# Varying an antibody Fv against a CUB domain

An arginine sits on a strand of the target, a primate CUB domain-containing protein, with a tyrosine to one side and a phenylalanine to the other. The site around it mixes aromatic surface with charged loop residues. All structures and binding effects described here are computed, not measured.

Target sequence: MRLSRAFAWPLLCSIATTVKAPFATAPSDCGGHYTDEYGRIFNYAGPKTECVWIIELNPGEIVTVAIPDLKGFACGKEYVEVLDGPPGSESLDRICKAFSTFYYSSSNIITIKYSREPSHPPTFFEIYYFVDAWSTH

Starting Fv: VH: QITLKESGPTLVKPTQTLTLTCTFSGFSLSTPPNNVSWIRQPPGKALEWLASIWFNDIKLYNPSLKSRLTVTKDTSKNQVVLTMTNMDPVDTATYYCARNYFSYLDYWGQGTLVTVSS VL: DIQMTQSPSSLSTSVGDRVTITCRASQDILRALAWYQQKPGKAPKLLIYDADYLQSGVASRFSGSGSGTDFTFTISSLQPEDVATYFCQQNFEDAYTFGQGTKLEIK

Predicted structure:
Amino acid sequence: MRLSRAFAWPLLCSIATTVKAPFATAPSDCGGHYTDEYGRIFNYAGPKTECVWIIELNPGEIVTVAIPDLKGFACGKEYVEVLDGPPGSESLDRICKAFSTFYYSSSNIITIKYSREPSHPPTFFEIYYFVDAWSTH
Amino acid sequence: QITLKESGPTLVKPTQTLTLTCTFSGFSLSTPPNNVSWIRQPPGKALEWLASIWFNDIKLYNPSLKSRLTVTKDTSKNQVVLTMTNMDPVDTATYYCARNYFSYLDYWGQGTLVTVSS
Amino acid sequence: DIQMTQSPSSLSTSVGDRVTITCRASQDILRALAWYQQKPGKAPKLLIYDADYLQSGVASRFSGSGSGTDFTFTISSLQPEDVATYFCQQNFEDAYTFGQGTKLEIK
């Protein structure tokens, strides 16, 4: 059983200066476990119809997820779902349309799910995630 | 109306440090997903990305230039500052700042030509 | 880093003609590709993002296609104001890279 902890407001400007080296990788996998302070997740383009990405930051940190655009999504045939915590947690939203849309976790974990009908090809999208520099909830 | 404008010296001697300021309006670097990038273009050549600074102060640098670059921001002044050390004549270029809305460079400044010569 | 190679490097054609420019990535970048127009003496202007989505305010004669490593930019009917250099750019990695450009002229 996991417990969320209350987080005290920072009194000092606590800016983490992060230099992220560019990476060259294969196209994204169907799911994964992400622990960097920020990142980008691209949809899986292969044959699997359900993908699960788990974002787990350090305890006490809040995850922000940003969806730039779910353009070209076929509503009723595919969707993205955002869960507040690990798989099986409360759903924040289940969407097939989004533009500049943001989700905030209550803990250090957020889960992204993509699902499509087997006959519908995967639609390209990307998701950003990052540590929330300020807790405003 | 989103605008960006580059300012700084137009002539720099070899080995000197270049400091450029990007002053912008119509968006805030305290608000996701707004980021600012620096891009340069040598005369007649391709665009080259130099650095980006995110609203949450994440800083990214071109790996081939990383040791020479520093990017900082002053969110209250709507400014981003690029510093590039040890300038060389090959660094002669037009320098642009641009907004990243997520990963898209959708608004660009007019650019400033920086010439590096004796 | 990901290298972007454009072809052709220059192109001269007539008003009303269909123009095609290609861009090849050195690795699979899915659809994380943008196209820019740069008119002489001006800053680049974003035309297309995510390979085939038109930026707001951009004329419908511009289009893009492709995924993976091979991408195409098309002007369906060339207009005089389209004289410019066109660049592709990958945004798959945080370290953006640009194609060398295609200079388009009216014959």
């Amino acid at each position: 059983m996991r417990l969320s902890r209350a987080f005290a407001w920072p009194l000092l400007c606590s800016i983490a200066t992060t230099v992220k080296a560019p990476f060259a990788t294969a196209p994204s996998d169907c799911g994964g476990h992400y622990t960097d302070e920020y990142g980008r997740i691209f949809n899986y383009a292969g044959p699997k119809t359900e993908c699960v990405w788990i974002i787990e930051l350090n305890p006490g940190e809040i995850v922000t997820v940003a969806i730039p655009d779910l353009k070209g999504f076929a509503c009723g045939k595919e969707y993205v779902e955002v869960l507040d915590g690990p798989p099986g947690s409360e759903s924040l939203d289940r969407i097939c349309k989004a533009f500049s849309t943001f989700y905030y976790s209550s803990s250090n974990i957020i889960t992204i799910k993509y699902s499509r009908e087997p006959s519908h090809p995967p639609t390209f999208f990307e998701i950003y995630y990052f540590v929330d520099a300020w807790s405003t909830h | 109306q989103i605008t960006l404008k580059e300012s700084g010296p137009t002539l720099v001697k070899p080995t000197q440090t270049l400091t450029l300021t990007c002053t912008f309006s119509g968006f805030s670097l305290s608000t996701p997903p707004n980021n600012v990038s620096w891009i340069r273009q040598p005369p007649g050549k391709a665009l080259e990305w130099l650095a980006s600074i995110w609203f949450n102060d994440i800083k990214l640098y071109n790996p081939s230039l990383k040791s020479r670059l520093t990017v900082t921001k002053d969110t209250s002044k709507n400014q981003v500052v690029l510093t590039m050390t040890n300038m060389d004549p090959v660094d002669t270029a037009t320098y642009y700042c641009a907004r990243n809305y997520f990963s898209y460079l959708d608004y660009w400044g007019q650019g400033t030509l920086v010439t590096v010569s004796s | 880093d990901i290298q972007m190679t454009q072809s052709p490097s220059s192109l001269s054609t007539s008003v009303g003609d269909r123009v095609t420019i290609t861009c090849r990535a050195s690795q699979d970048i899915l659809r994380a590709l943008a196209w820019y127009q740069q008119k002489p003496g001006k800053a680049p202007k974003l035309l297309i993002y995510d390979a085939d989505y038109l930026q707001s305010g951009v004329a419908s004669r511009f289009s893009g296609s492709g995924s993976g490593t091979d991408f195409t930019f098309t002007i369906s009917s060339l207009q005089p104001e389209d004289v410019a250099t066109y660049f592709c750019q990958q945004n798959f990695e945080d370290a953006y890279t640009f194609g060398q450009g295609t200079k388009l002229e009216i014959k």

Numbering is sequential along each chain. Binder residues are labelled heavy or light; the others, such as this arginine, Arg40, belong to the target. Each variant is built on the running best, initially the starting Fv.

## Heavy I58V and F102M, light F92W and A95Y

Heavy Ile58 touches target Tyr38, while heavy Phe102, in CDR-H3, nestles among Ala66, Pro68 and Tyr128. Light Phe92 lies against Phe42 and makes a backbone hydrogen bond to Arg40; light Ala95 has no steady partner.

Predicted binding is far weaker than in the running best. No reliable pose emerges, so contacts cannot explain the loss.

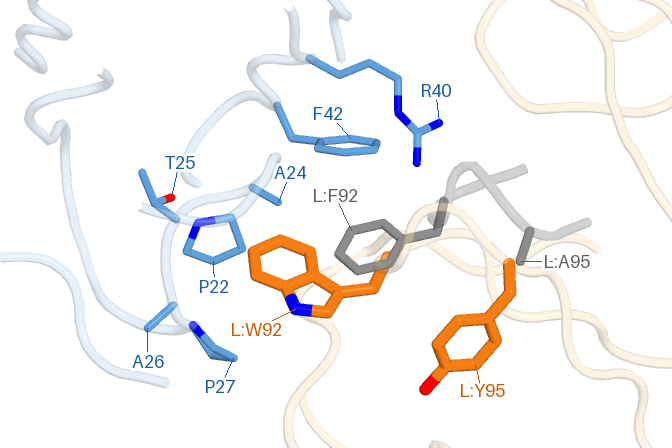
Light F92W and A95Y near target Pro27, Arg40 and Phe42, with old side chains gray, new ones orange and target residues blue. Here and below, any dashes link polar atoms that lie close in one sampled model; a bond that most other predictions lack is treated as absent in the text.

## Light L30I and F92N

Light Leu30, in CDR-L1, touches target Pro27, Phe42 and Phe124, sharing Phe42 with light Phe92.

The computed verdict is detrimental. The pose shifts, light Ile30 keeps only Phe42, and light Asn92 merely grazes the surface. Thinner hydrophobic packing is the likely cost.

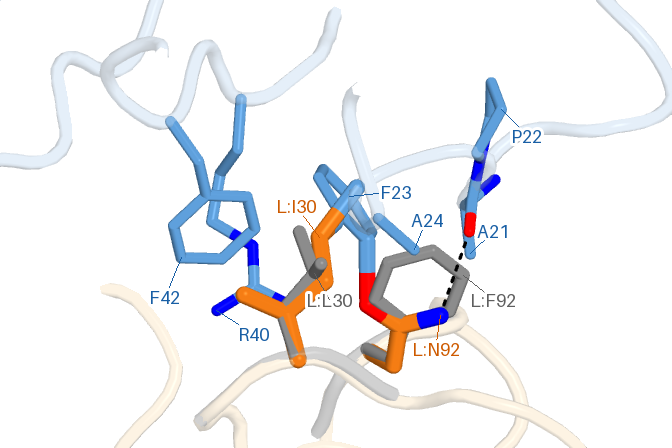
Light F92N and L30I near target Arg40 and Phe42, with the old binder laid onto the new pose.

## Heavy I58L, light R31E

Heavy Ile58, in CDR-H2, rests on target Tyr38, and light Arg31 on Phe124.

The model says these changes strengthen the interface, and both are carried forward. The new residues keep the same partners, although heavy Leu60 leaves Tyr38. Leucine's different branching or the charge reversal may help, but the contacts do not say which.

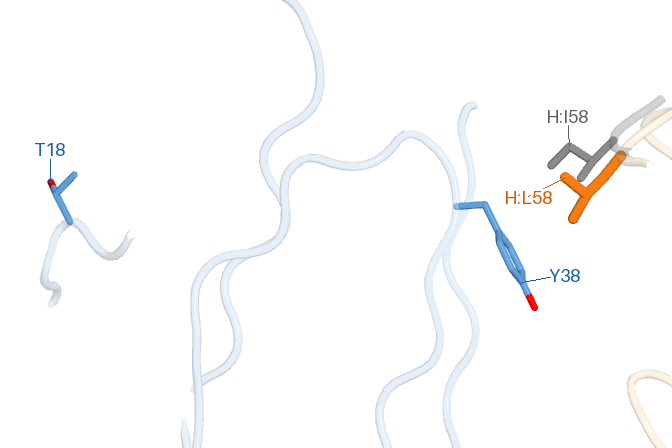
Heavy I58L near target Thr18 and Tyr38.

## Heavy F55V and S103G, light L30D and F92E

Heavy Phe55 touches target Phe130, and heavy Ser103 hydrogen-bonds to Arg40 and Tyr128. Light Leu30 and light Phe92 cover Pro27 and Phe42.

This variant is predicted to bind far more loosely than the running best, and has no dependable pose. Placing carboxylates against nonpolar surface is one plausible cause, since they must shed water without finding a partner.

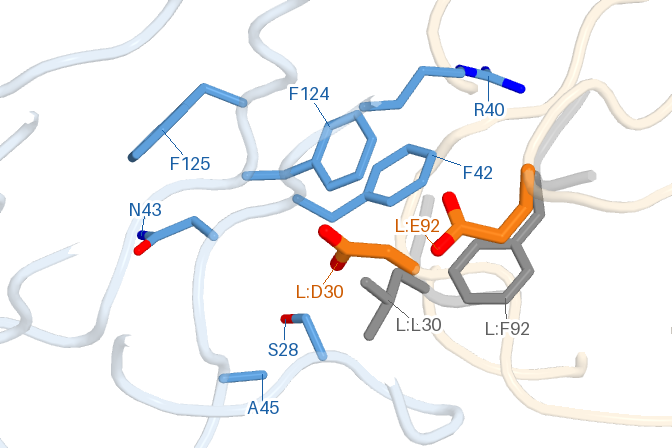
Light L30D and F92E, laid onto the earlier pose, near target Arg40, Phe42 and Phe124.

## Heavy F102L, light D28S, E31Q and Y53S

Heavy Phe102 sits on target Ala66, Pro68 and Tyr128. Light Asp28 touches Pro27, light Glu31 touches Phe124, and light Tyr53 touches Lys71.

Modelled binding is weaker than in the running best. Each replacement keeps its partners, but the pose moves and heavy Trp54 loses Tyr128. Smaller side chains may fill the same places less fully.

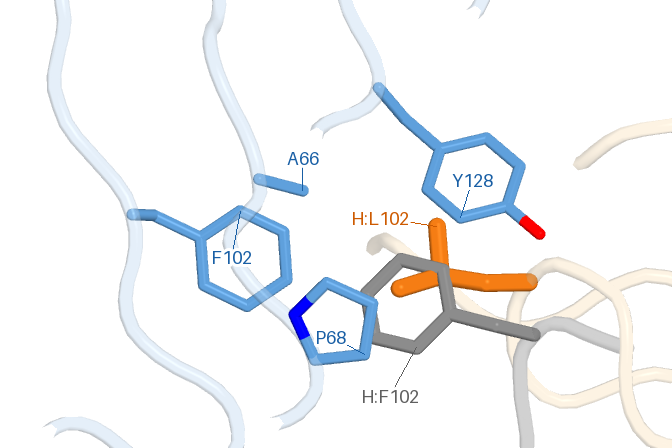
Heavy F102L among target Ala66, Pro68, Phe102 and Tyr128.

## Heavy P32W and Y101L, light D50H and F92M

Heavy Pro32 touches target Phe102, and heavy Tyr101 hydrogen-bonds to the backbone of Pro68 and Ser100. Light Asp50 forms a salt bridge with Lys71; light Phe92 covers Pro27 and Phe42.

The combination is predicted to be detrimental. In a shifted pose, heavy Trp32 spreads onto Ala66, which heavy Phe102 loses, suggesting competition for space. Heavy Leu101 disengages, light His50 lacks the salt bridge and light Met92 misses Pro27, so the cost may be shared.

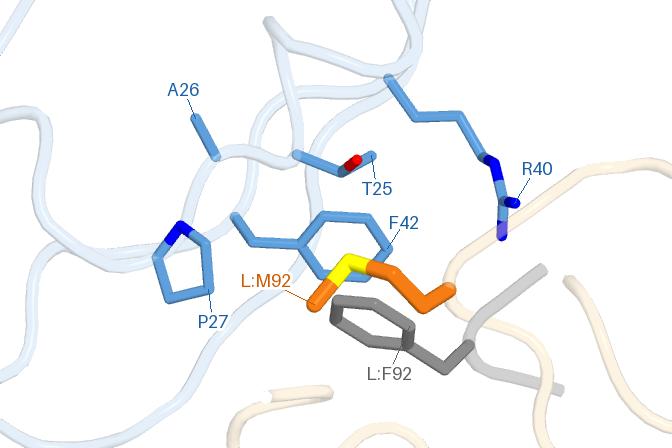
Light F92M near target Pro27, Arg40 and Phe42.

## Heavy P33E, light N91S

Heavy Pro33, in CDR-H1, only brushes target Ser100 and Phe102. Light Asn91 makes a backbone hydrogen bond to Arg40.

In the model, the pair strengthens the interface and joins the running best. Heavy Glu33 leans on target Phe102, heavy Trp54 trades Tyr38 for Phe130, and light Ser91 keeps the backbone bond, which needs no particular side chain. Rearranged packing may explain the gain.

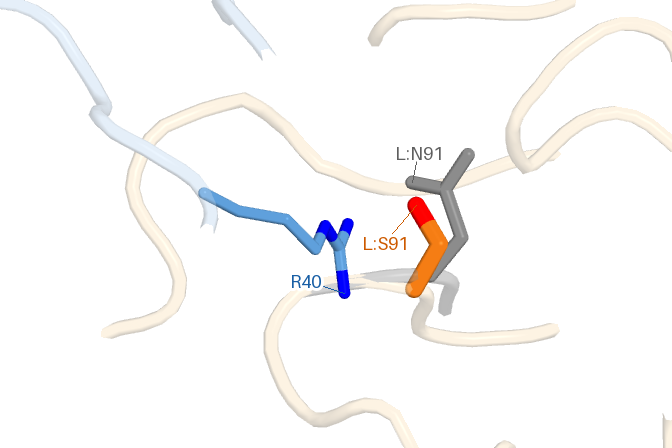
Light N91S beside target Arg40.

## Heavy W54S, F102M and Y104H, light D50G

Heavy Trp54 covers target Tyr128 and Phe130, and heavy Phe102 also meets Tyr128. Heavy Tyr104 grazes Lys71, the salt-bridge partner of light Asp50.

Binding is expected to be far looser than in the running best. Without a trustworthy pose the reason is uncertain, though removing rings from around Tyr128 probably sacrifices considerable packing.

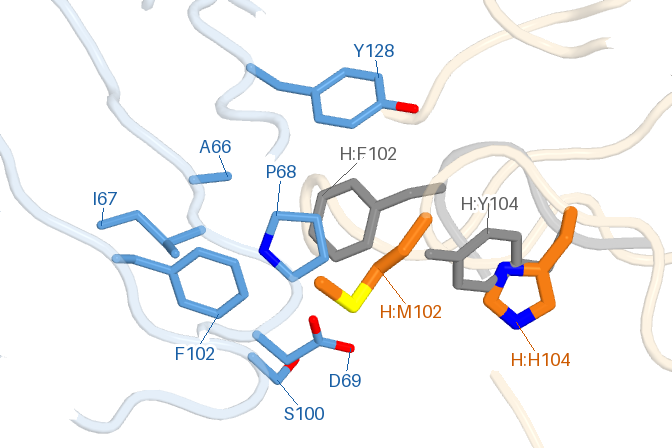
Heavy F102M and Y104H, laid onto the earlier pose, near target Pro68, Asp69 and Tyr128.

## Heavy F102G, light Y49F, F92G and E93D

Heavy Phe102 and light Phe92 occupy the patches around target Pro68 and Phe42, respectively. Light Tyr49, in the framework, touches Lys71, and light Glu93 skims Arg40.

Computed binding is far weaker than in the running best, and no pose is convincing. Glycine removes the rings and makes the loops more flexible; either effect could contribute.

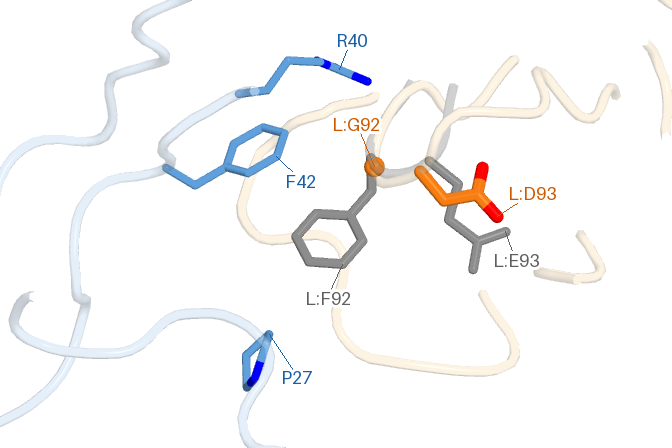
Light F92G and E93D, laid onto the earlier pose, near target Pro27, Arg40 and Phe42.

## Heavy L58R, light E31G

Heavy Leu58 lies against target Tyr38, and light Glu31 against Phe124.

The predicted effect is detrimental. Heavy Arg58 still reaches Tyr38, but light Gly31 nearly loses Phe124. The Fv resettles with new hydrogen bonds to Asp69 and the Lys71 backbone, which apparently do not repay the lost packing or altered charge.

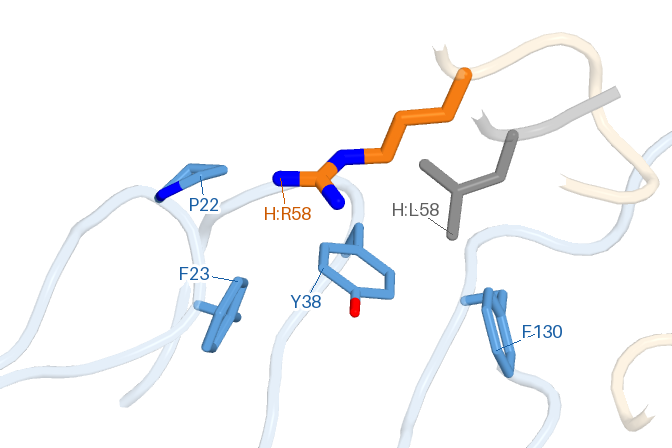
Heavy L58R near target Phe23, Tyr38 and Phe130.

## Heavy P32I, light F92K

Heavy Pro32 now touches target Phe102 and Phe130, while light Phe92 covers Pro27 and Phe42.

The model leaves the interface about as strong as before, so the running best stands. Heavy Ile32 keeps proline's partners, and light Lys92 retains Phe42 and the backbone bond to Arg40. Lysine's methylene chain may partly substitute for the ring.

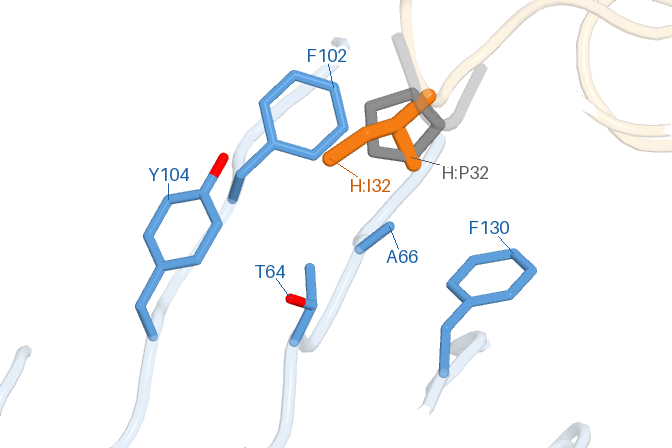
Heavy P32I near target Phe102 and Phe130.

## Heavy Y101I, light D50E

Heavy Tyr101 lies along target Pro68, Phe99 and Ser100. Light Asp50, in CDR-L2, pairs with Lys71 and touches Phe124.

Predicted binding is roughly indistinguishable from the running best, and neither change is kept. Heavy Ile101 scarcely reaches Ser100, and light Glu50 loses the salt bridge. New hydrogen bonds, from heavy Asn56 to the Val131 backbone and from light Tyr49 to Lys71, may compensate.

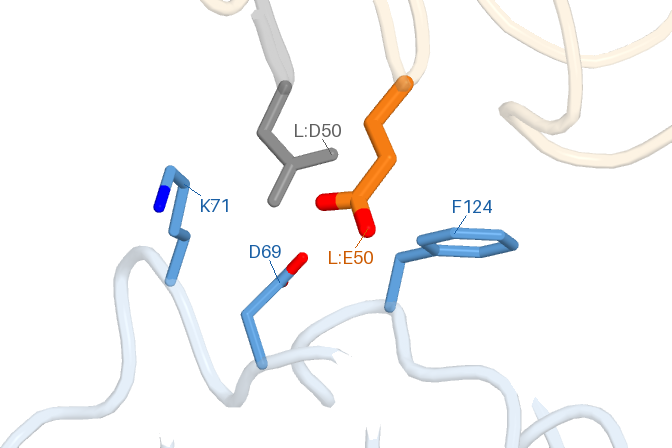
Light D50E near target Asp69, Lys71 and Phe124.

## Heavy P32I, N35V and Y104R, light E93T

Heavy Pro32 rests on target Phe102 and Phe130, while heavy Asn35 has no steady target contact. Heavy Tyr104 grazes Lys71, and light Glu93 grazes Arg40.

Modelled binding is stronger than in the running best, and all four changes are carried forward. Heavy Arg104 forms a salt bridge with Asp69, despite the like charge of nearby Lys71. Heavy Ile32 keeps the packing, heavy Val35 stays off the target, and light Thr93 remains peripheral. The bridge is a plausible source of the gain, but no variant isolates it.

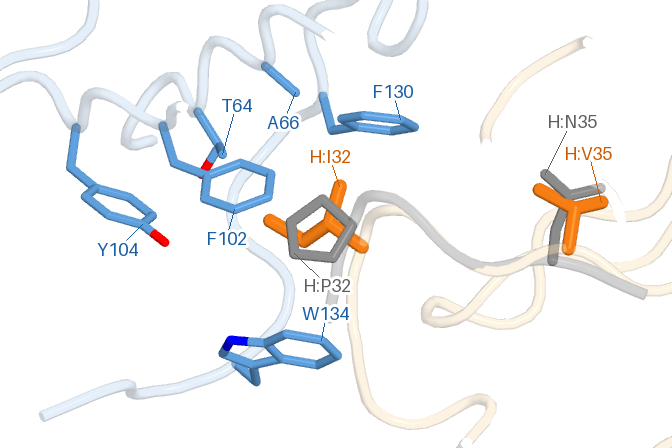
Heavy P32I and N35V with target Ala66, Phe102 and Phe130.

## Heavy L60F, light T93E

Heavy Leu60 has no lasting target contact, and light Thr93 brushes Thr25 and Arg40.

The computed verdict is inconsequential, and the running best stays. Heavy Phe60 reaches Tyr38 and light Glu93 skims Arg40, while heavy Ser103 loses its backbone bond to Tyr128. Gain and loss may cancel.

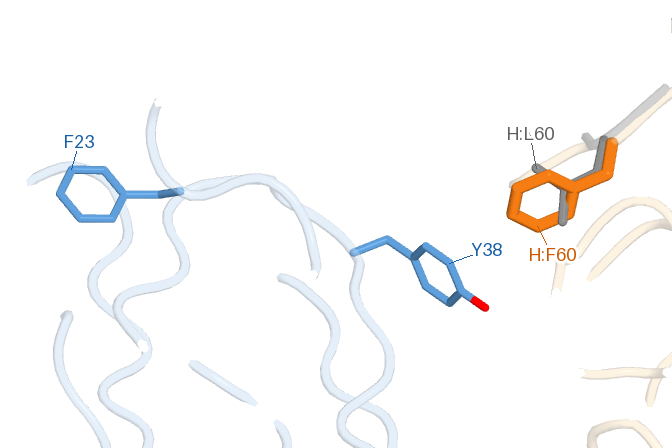
Heavy L60F near target Phe23 and Tyr38.

## Heavy Y101W and F102Y, light Y53V and D94L

Heavy Tyr101 and heavy Phe102 both meet target Pro68, and light Tyr53 touches Lys71. Light Asp94, in CDR-L3, hydrogen-bonds to Tyr38 and forms a salt bridge with Arg40.

The model says this set weakens the interface. Packing largely survives and heavy Tyr102 hydrogen-bonds to Ser100, but heavy Trp101 lacks tyrosine's bonds to the target backbone. Light Leu94 touches Arg40 without balancing its charge, and light Asp50 loses Lys71. These polar losses probably outweigh the gains.

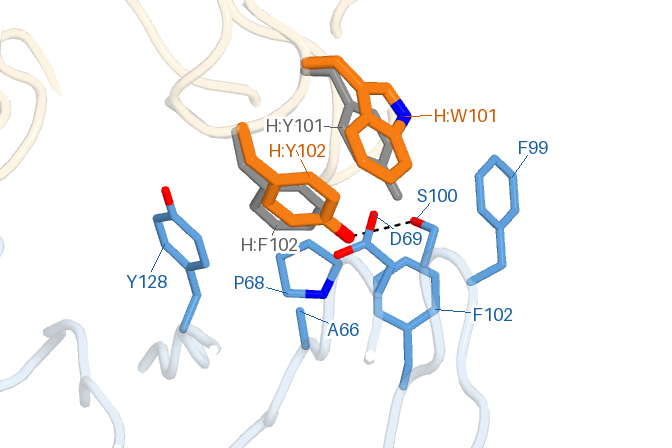
Heavy F102Y and Y101W near target Pro68, Phe99, Ser100 and Tyr128.

## Heavy K59V, light L30Q, F92Y and D94I

Heavy Lys59 makes no steady target contact. Light Leu30 and light Phe92 share target Phe42, and light Asp94 pairs with Arg40.

The prediction is for looser binding than in the running best. In an altered pose, light Gln30 exchanges Phe42 for a hydrogen bond to the Asn43 backbone, light Tyr92 keeps Phe42, and light Ile94 hardly reaches Arg40. The missing salt bridge is again a suspect.

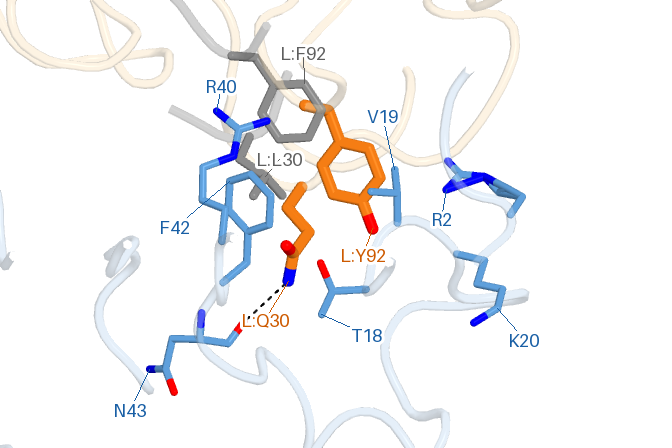
Light F92Y and L30Q near target Arg40, Phe42 and Asn43.

## Heavy S30D and F55M, light F92Y and D94R

Heavy Ser30 has no regular partner, and heavy Phe55 rests on target Phe130. Light Phe92 covers Pro27 and Phe42; light Asp94 holds Tyr38 and Arg40.

The computed verdict is severely detrimental. Light Tyr92 gains hydrogen bonds to the Asn43 and Ala45 backbone, but the pose moves, and heavy Met55 and heavy Trp54 both lose Phe130. Light Arg94 lies against Arg40, so charge repulsion probably adds to the lost packing.

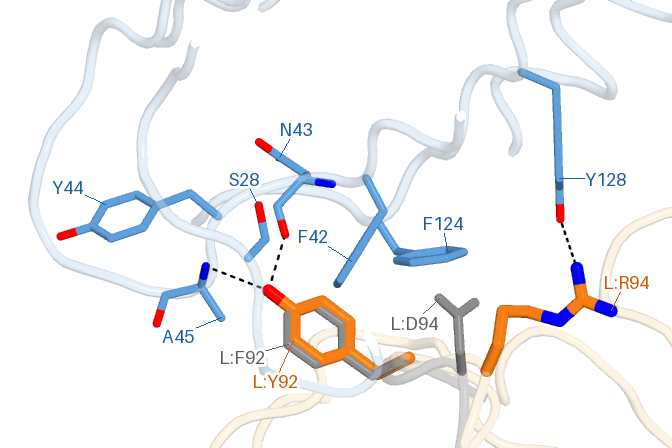
Light F92Y and D94R near target Phe42, Asn43 and Tyr128, with the old binder laid onto the new pose.

## Heavy P32I, P33E, N35V, I58L and Y104R, light R31E, N91S and E93T

The overall best design carries these changes. It has a confidently modelled interface and is predicted to bind far better than the starting Fv.

Final Fv: VH: QITLKESGPTLVKPTQTLTLTCTFSGFSLSTIENVVSWIRQPPGKALEWLASIWFNDLKLYNPSLKSRLTVTKDTSKNQVVLTMTNMDPVDTATYYCARNYFSRLDYWGQGTLVTVSS VL: DIQMTQSPSSLSTSVGDRVTITCRASQDILEALAWYQQKPGKAPKLLIYDADYLQSGVASRFSGSGSGTDFTFTISSLQPEDVATYFCQQSFTDAYTFGQGTKLEIK

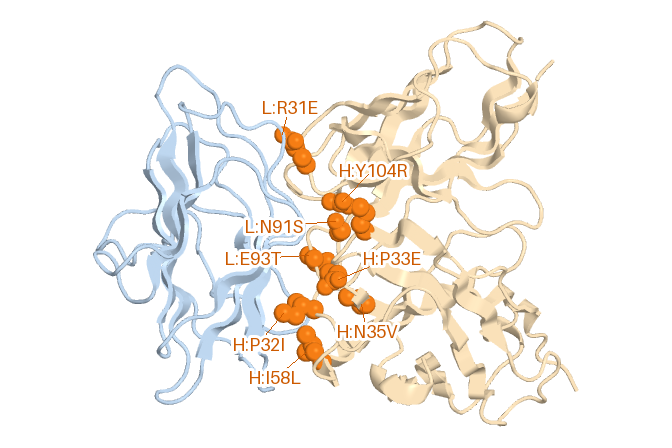
The final complex, with the target pale blue, the binder pale orange and side chains that differ from the start as orange spheres.

The predictions favor hydrophobic cover for the target's rings. That means phenylalanine at heavy 102 against Ala66, Pro68 and Tyr128, aromatics at heavy 54 and 55 over Phe130, a compact nonpolar residue at heavy 32, and leucine at heavy 58 on Tyr38. Light Leu30 and light Phe92 cover Phe42, although lysine is tolerated at light 92 in one combination.

They also favor complementary charge: aspartate at light 94 for Arg40, and arginine at heavy 104 for Asp69. Light 91 adds a backbone bond to Arg40, and light Glu31 lies on Phe124. The hydrogen bonds of heavy Tyr101 and the bridge from light Asp50 to Lys71 appear replaceable when other bonds form.

Because the changes come in groups, each preference is an inference. On that footing, the predictions favor avoiding glycine at packing positions, acids against Phe42, the loss of the heavy-chain rings around Tyr128 and Phe130, and a nonpolar or positive residue at light 94.